Antibody Fv design against a Methylobacterium DUF1508 domain-containing protein

The target, a DUF1508 domain-containing protein from Methylobacterium: MTNEIPHPYEIEVLPLEKPAGAYRWVLRRGGKLLERSDRPHPSEEKAWASAVKALEGDLTPTGRRR

The starting Fv, numbered sequentially along each chain: VH: QVQLVQSGAEVKKPGSSVKVSCKASGGSIKYQGVSWVRQAPGQGLEWMGWIIPLIGRTNYAQKFQGRVIITADESSNTAYMELNSLKSEDTAVYYCAKNNDGKGKTRLVIEFDPLTIWGQGTMVTVSS VL: DIVLTQTPLSLPVSLGDQASISCRSSQSFVNSDGDSYFHWYLQKPGQSPKLLIYKVSNLASGVPDRFSGSGSGTDFTLKISRVEAEDLGVYFCSQLHYTGQITFGAGTKLELK

Predicted structure:
Amino acid sequence: MTNEIPHPYEIEVLPLEKPAGAYRWVLRRGGKLLERSDRPHPSEEKAWASAVKALEGDLTPTGRRR
Amino acid sequence: QVQLVQSGAEVKKPGSSVKVSCKASGGSIKYQGVSWVRQAPGQGLEWMGWIIPLIGRTNYAQKFQGRVIITADESSNTAYMELNSLKSEDTAVYYCAKNNDGKGKTRLVIEFDPLTIWGQGTMVTVSS
Amino acid sequence: DIVLTQTPLSLPVSLGDQASISCRSSQSFVNSDGDSYFHWYLQKPGQSPKLLIYKVSNLASGVPDRFSGSGSGTDFTLKISRVEAEDLGVYFCSQLHYTGQITFGAGTKLELK
């Protein structure tokens, strides 16, 4: 197997208007949407933690994805 | 700002192994690649490999394949480089280096190049 | 398998001189994002290397504008418009290959005549 530049993962955390003060996230791989948050998060920190967890899930050998 | 602090100098005999540590502070080791680069006395820089701790992937230079093991421990925020079957030509300063945290206000991109943050270096001397 | 060939290996200068350092890559690489991951580092005596120029021509934070980088394909150049004492040391080019391998050039020592 050739070693390649890892496809860049990108996480964006964005505020929501409804409910105000909540946050959502988007996960991309190679510029393409992979997953987005399924619920509002009450802080930026919690949204980031959720997004990182989703990224870690994409890396598992089980192959289950959302 | 992220800082990388490496373990102290070592004197080793041929045929033995060395494991150098690289502890990050001021940021997480987890998200960006960590490279190991060595420099023999009076010589240039030689890339040995990298690890991306979040995804657990490593990439080793062909010269070191089979002799080098690069690992990371997220709980201690530390990367490690182990070099086995040491020879006198392995005498060098060993650096760890990484990219800055690529996290902006709303965006993180995971990268391992360029090498913006360097440890202080660890001298490893291999002599009989 | 990428080889970076730096010329010259030693560059004696007087302070105030213009300096030019070349690096030739054995393989061209431009990533899918359009960027060439070709960089320059400076190592001053007794110090760790420090990034000077990234992605061909972008100055790293804190690098004075007397430094510039240029190039494309396989040929890259670092220039110093007026050499100062703090610029002395060894300059290394580096390139990231599509395999994820990183290669350094052998270095160019910028030193006083």

All structures and binding effects described here are computed predictions, and none has been measured.

1. What does light Y98S do to the starting design? Predicted affinity increases. In CDR-L3, the tyrosine only grazes target E4 and I5, and the serine likewise just brushes N3 and I5, while light L96 loses its packing against target I5. These contacts do not explain the gain. The S98 variant becomes the incumbent, the design on which the next round builds.

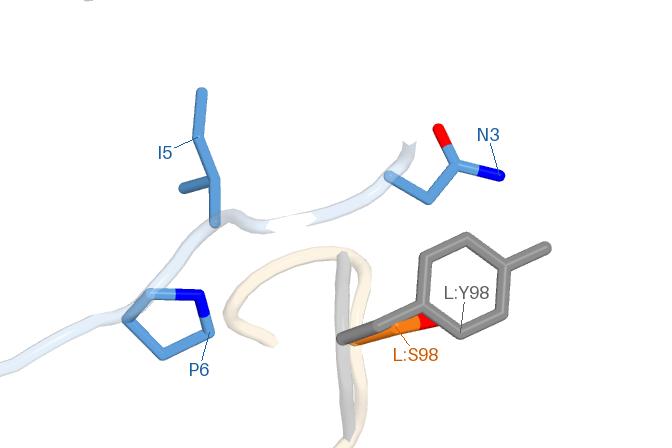
Light Y98S near target N3, I5 and P6, with the old binder laid onto the new pose, the old side chain gray, the new one orange and target residues blue. These views use one predicted model apiece and draw its polar contacts as dashes; the text follows the consensus of the predictions, so the two can differ.

2. How does light N31D fare? Computed binding goes down sharply. The CDR-L1 asparagine lies at the edge of contact with target E4, H7 and P8. The aspartate variant cannot be placed reliably on the target, so any explanation is tentative, but a negative charge near E4 or the loss of the amide's hydrogen-bond donor could be responsible. N31 stays.

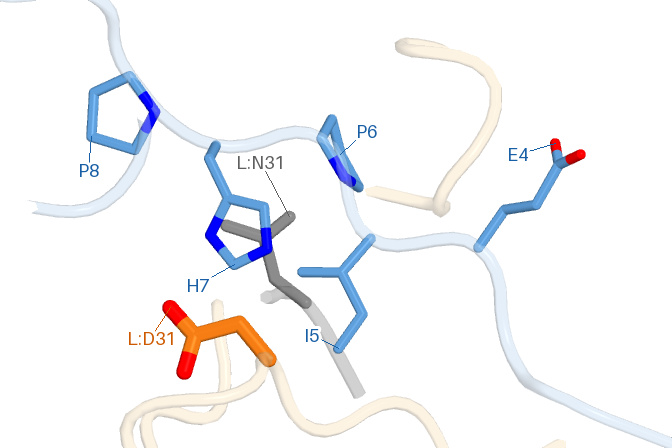
Light N31D with the target segment from E4 to P8.

3. What follows from heavy I55V/light H97D? The pair is predicted to bind better. In CDR-H2, I55 rests against target L59, whereas the shorter valine meets both E56 and L59, and heavy I52 now reaches L59 too. In CDR-L3, H97 has no consistent contact and D97 only skims target I5. A closer fit against the target helix is plausible, though neither substitution can be credited separately. Both join the incumbent.

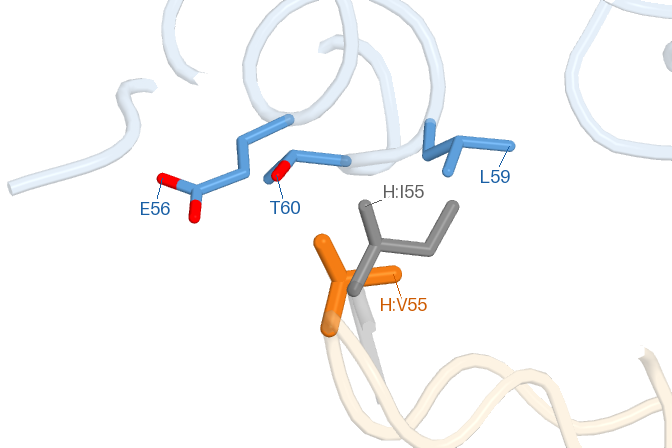
Heavy I55V beside target E56, L59 and T60, with the old binder laid onto the new pose.

4. Does light D33N change anything? It brings a predicted gain and is kept. Both versions of this CDR-L1 residue sit against target P8 and G30 and share a backbone hydrogen bond with G30. Elsewhere, heavy L108 adds packing with target I11. The local contacts do not account for the result, but a neutral amide may be easier than a carboxylate to shield from water beside proline and glycine.

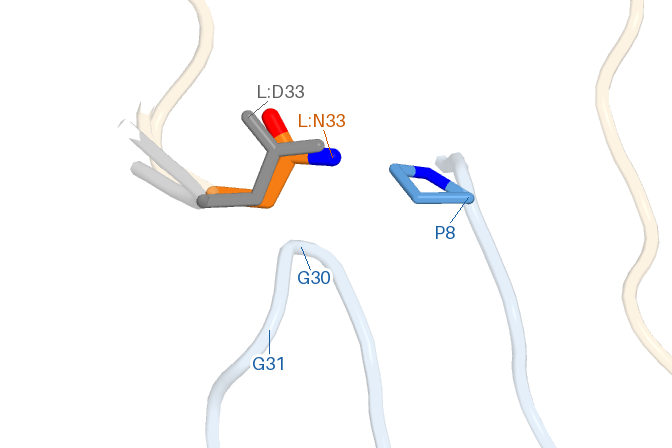
Light D33N next to target P8, G30 and G31.

5. What is the effect of heavy L54N? Predicted affinity decreases. The CDR-H2 leucine lies against L55 and E56 of the target helix, while asparagine keeps only a faint contact with E56. Heavy E111 gains target H7, but contacts disappear between heavy V55 and target E56, heavy I110 and target Y9, and light L96 and target H7. A small polar group probably covers this partly hydrophobic surface poorly, and L54 is retained.

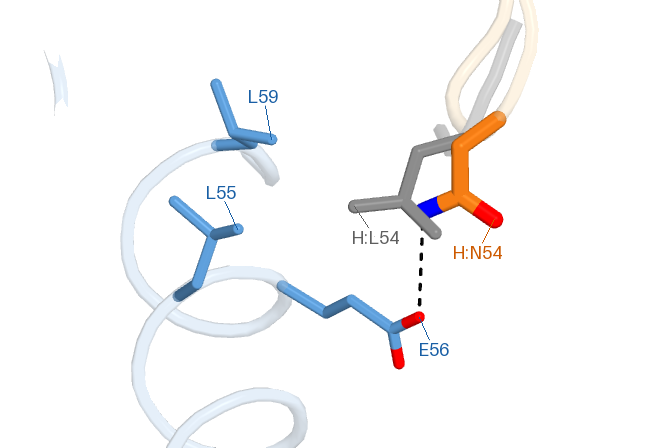
Heavy L54N alongside target L55, E56 and L59.

6. How about heavy R57N/light Y37F? The combination is computed to be strongly unfavorable and is dropped. R57 in CDR-H2 lightly touches target P6, L59 and P61, and Y37 in CDR-L1 leans on target H7; neither replacement holds a lasting contact. Heavy V109 picks up target E10, but light N31 loses its hydrogen bond to the target H7 backbone, and heavy Y31 and L54 let go of target V52 and L55, respectively. The missing hydroxyl, the shortened arginine or both could be at fault.

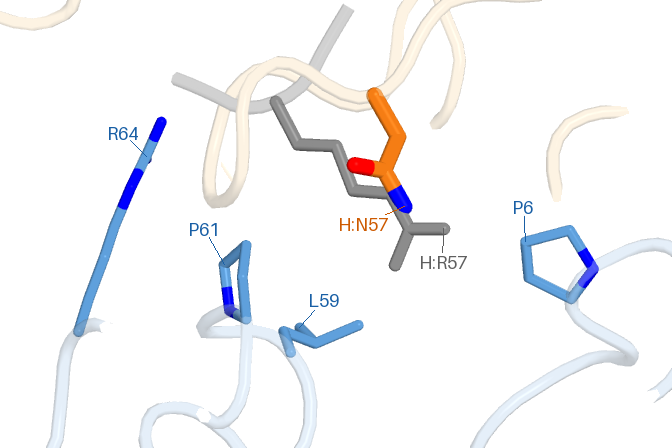
Heavy R57N with target P6, L59, P61 and R64.

7. What happens with heavy E111D? Computed binding goes down, so E111 remains. Either acid at this CDR-H3 position contacts target P8, yet with aspartate, heavy L108 comes away from target I11 and light N33 from P8. Since the charge is unchanged, the extra methylene of glutamate may help the surrounding loops settle.

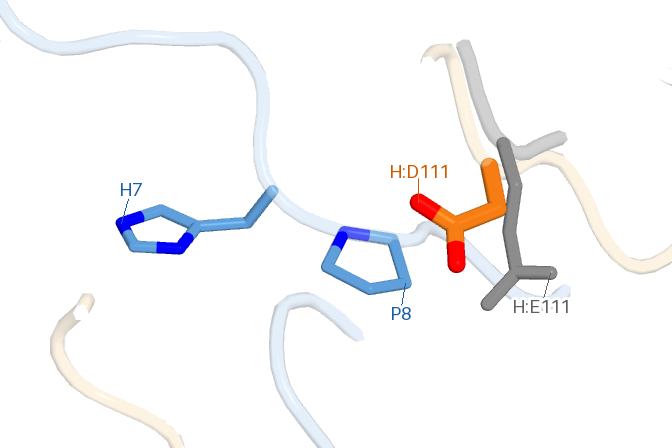
Heavy E111D near target H7 and P8.

8. Where does heavy I52L/light G100Y lead? Predicted affinity increases, and the pose shifts. G100 in CDR-L3 scarcely meets target I5, but tyrosine nestles against P6, H7, Y9 and L59 and hydrogen-bonds to Y9 and the P6 backbone. In CDR-H2, the packing of I52 against target L59 gives way to slight leucine contacts with L55 and L59. Heavy V55, K103 and V109 gain target L55, W48 and P8, respectively, while heavy Y31 loses target V52 and heavy L54 loses target L55 and E56. The tyrosine, with a ring to bury and a hydroxyl to bond, is an appealing explanation, but it is not tested alone. Both substitutions are carried forward.

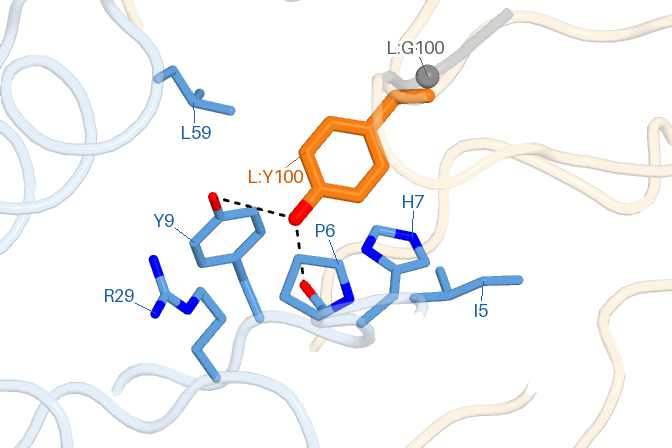
Light G100Y among target P6, H7, Y9 and L59, with the old binder laid onto the new pose.

9. Does heavy K105R make a difference? Predicted binding is essentially unchanged. Lysine and arginine at this CDR-H3 site both make only glancing contact with target E44 and W48, although heavy R57 now packs against target L59. The site is probably too peripheral to distinguish two positive side chains, and the incumbent keeps K105.

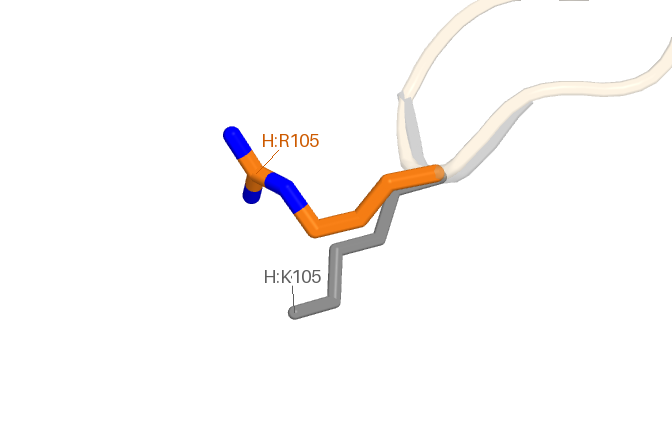
Heavy K105R, with no target residue close enough to be drawn.

10. What comes of restoring the original residue with light S98Y? Computed binding holds level, and S98 stays. Both side chains merely brush target E4, I5 and P6. The advantage of serine in round 1 therefore seems to depend on the surrounding design, which has since changed in both sequence and pose.

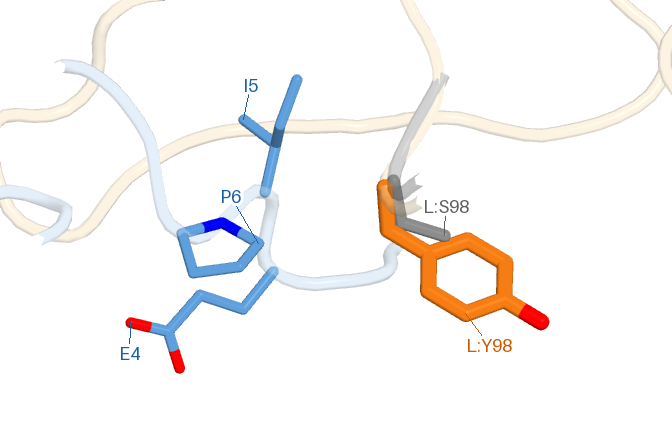
Light S98Y beside target E4, I5 and P6.

11. How does heavy L54S/R107Q compare? It gives a large predicted loss and is discarded. L54 now rests on target V52, which serine hardly reaches. In CDR-H3, R107 forms a salt bridge with target E10, whereas neutral glutamine lies against E12 instead. Heavy F112 and light N31 also lose their hydrogen bonds with target H7, despite some new packing elsewhere. Losing hydrophobic cover, as in round 5, and losing a charge pair could each contribute.

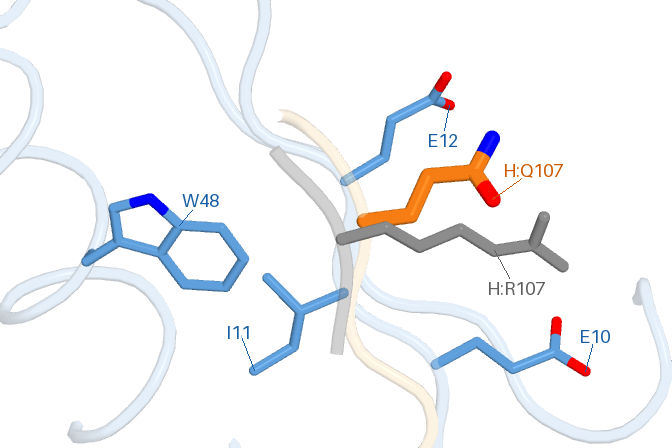
Heavy R107Q with target E10, I11, E12 and W48.

12. What about heavy L52Q? The variant is predicted to bind much worse. Leucine is only in light contact with target L55 and L59, and glutamine just grazes L59. Heavy I110 and light N31 gain packing, but heavy V55 leaves target L55, and heavy F112 loses both its packing and its hydrogen bond with target H7. A polar amide facing two leucines may unsettle the neighboring loops. The incumbent keeps L52.

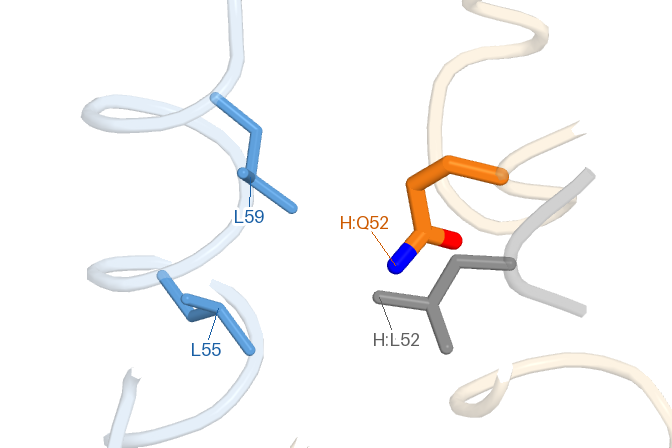
Heavy L52Q facing target L55 and L59.

13. Does light S98A matter? There is no appreciable predicted change, and serine is retained. Alanine skims target E4, I5 and P6 just as serine does. Together with round 10, this suggests that neither a hydroxyl nor a particular size is needed here in the current pose.

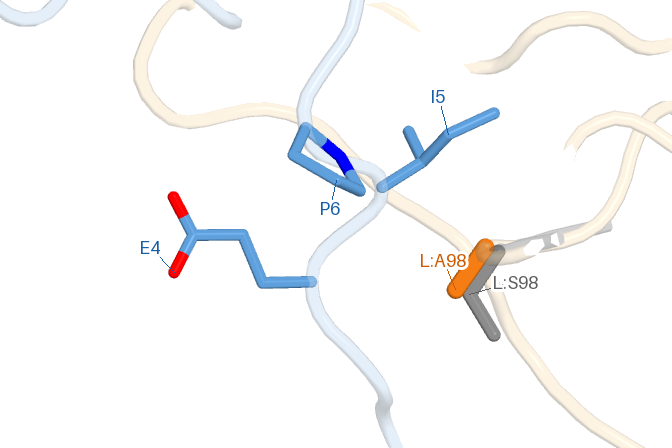
Light S98A near target E4, I5 and P6.

14. What results from heavy E111P/F112L? Predicted affinity decreases steeply, and neither substitution is kept. In CDR-H3, E111 lies against target H7 and P8, and F112 both packs against H7 and hydrogen-bonds to it through its own backbone. Proline hardly contacts P8, and leucine has no stable partner. Further along, heavy T106 loses its backbone bond with target V13 and heavy R107 its salt bridge with E10, while contacts with W48 are reshuffled. Proline's constrained backbone or the missing ring may pull the whole loop out of position.

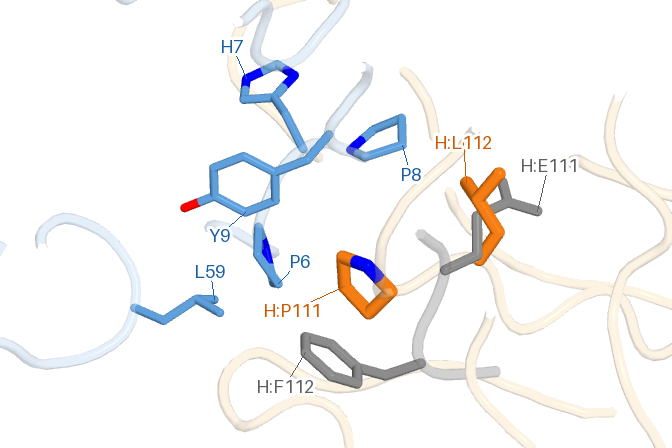
Heavy E111P/F112L with target P6, H7, P8, Y9 and L59.

15. What does heavy I110V bring? Computed binding stays about the same, so I110 remains. Both CDR-H3 residues pair with target Y9 through the backbone, an interaction that need not depend on the extra methyl group. Light N31 and S32 gain contacts around target G30 and K32, while heavy V55 loses target L55 and light Y37 loses target I5.

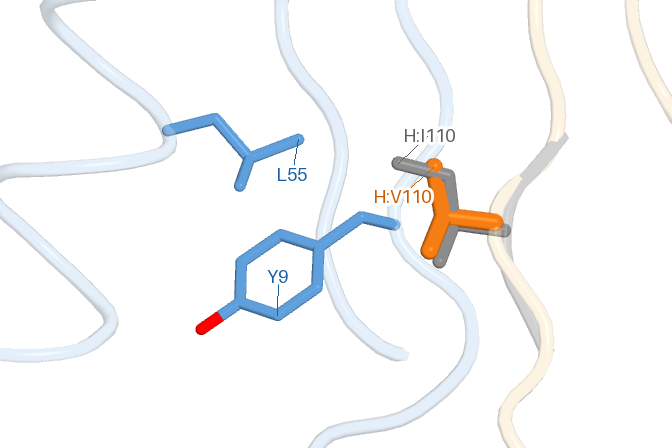
Heavy I110V beside target Y9 and L55.

16. How does the design respond to light V30E? The substitution is computed to be neutral and is not adopted. This CDR-L1 position keeps its backbone hydrogen bonds with target N3 and I5, and glutamate adds packing against T2. Light S28 trades a bond with target M1 for one with T2, and light S98 bonds to the target E4 backbone. Main-chain pairing appears to matter more here than the side chain.

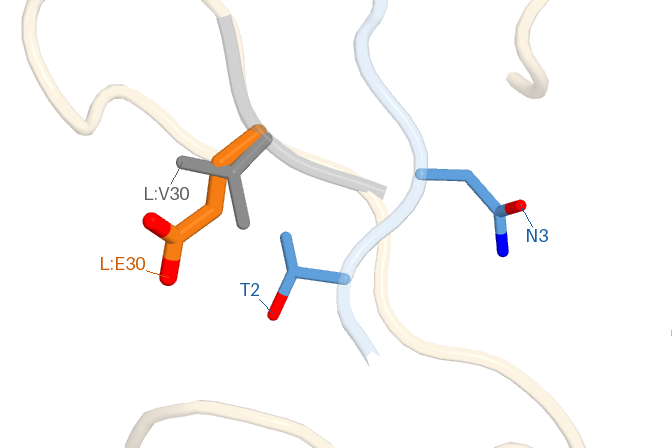
Light V30E next to target T2 and N3.

17. What is the outcome of heavy I110Y? Computed binding goes down markedly, and the incumbent stands. Tyrosine preserves the backbone bond with target Y9 and adds packing against Y9, L55 and L59, while heavy V55 also gains L59. However, light Y100 loses its packing against target Y9. Since valine is tolerated, the larger ring may be competing with Y100 for space: added contacts need not mean a better fit.

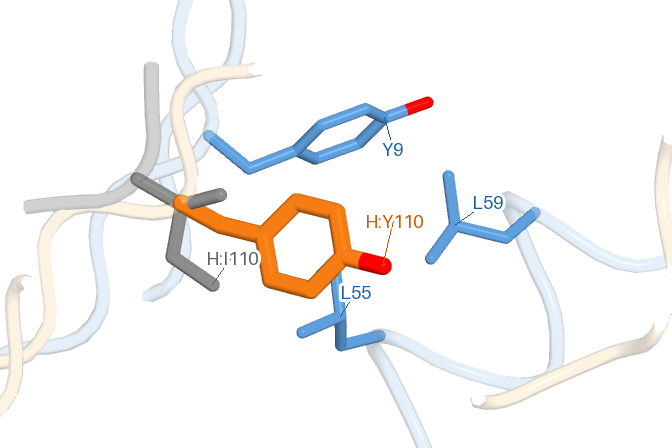
Heavy I110Y among target Y9, L55 and L59.

18. Does heavy T106D alter the picture? Predicted affinity is about level, and T106 is kept. Threonine and aspartate make the same backbone hydrogen bond from CDR-H3 to target V13, which probably explains why the new charge has little effect.

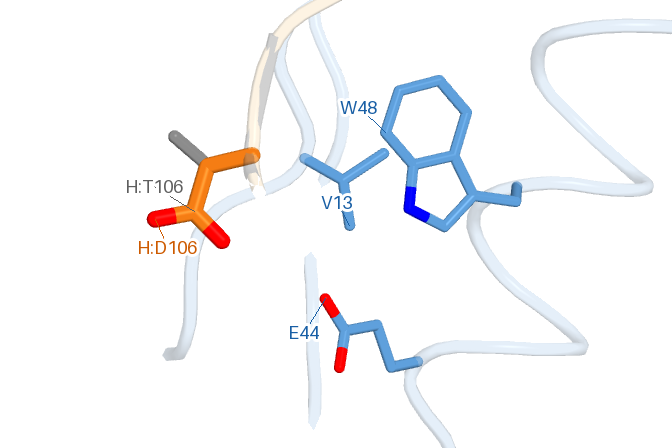
Heavy T106D with target V13, E44 and W48.

The best design overall comes from round 8 and carries heavy I52L/I55V and light D33N/H97D/Y98S/G100Y. It is predicted to bind far better than the start, with a confidently modelled interface.

Its sequence: VH: QVQLVQSGAEVKKPGSSVKVSCKASGGSIKYQGVSWVRQAPGQGLEWMGWILPLVGRTNYAQKFQGRVIITADESSNTAYMELNSLKSEDTAVYYCAKNNDGKGKTRLVIEFDPLTIWGQGTMVTVSS VL: DIVLTQTPLSLPVSLGDQASISCRSSQSFVNSNGDSYFHWYLQKPGQSPKLLIYKVSNLASGVPDRFSGSGSGTDFTLKISRVEAEDLGVYFCSQLDSTYQITFGAGTKLELK

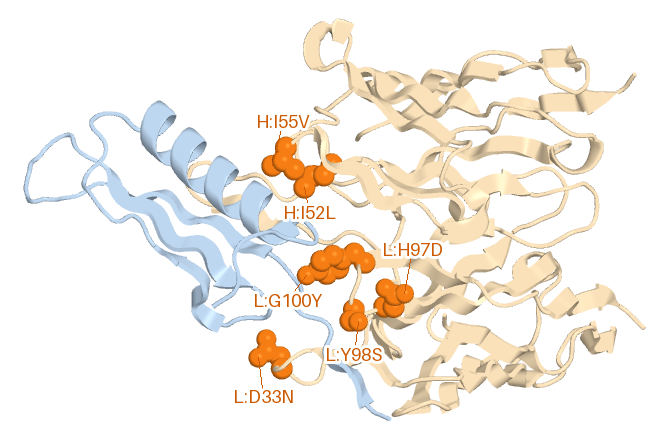
The final complex, with the target pale blue, the binder pale orange and side chains that differ from the start shown as orange spheres.

The predictions favor a binder that pairs with two stretches of target backbone. Heavy T106, L108 and I110 bond to target V13, I11 and Y9, while light S28 and V30 run along target M1 to I5. Some side chains in these stretches can vary, including heavy 106 and light 30, but heavy 110 favors isoleucine or valine over tyrosine.

Around target P6 to Y9, the favored arrangement has tyrosines at light 37 and 100, neutral amides at light 31 and 33, glutamate at heavy 111 and phenylalanine at heavy 112. Heavy R107 supplies a positive partner for target E10. The evidence for Y37, Y100, R107 and F112 comes from contacts and paired substitutions, so their individual contributions remain uncertain. The target helix from W48 to L59 suits aliphatic cover from heavy L52, L54, V55 and L108, while heavy 105 and light 98 tolerate the alternatives tried in the final pose.

The predictions argue against aspartate at light 31 or 33, polar replacements at heavy 52 or 54, a shorter acid at heavy 111, and bulk that crowds light Y100.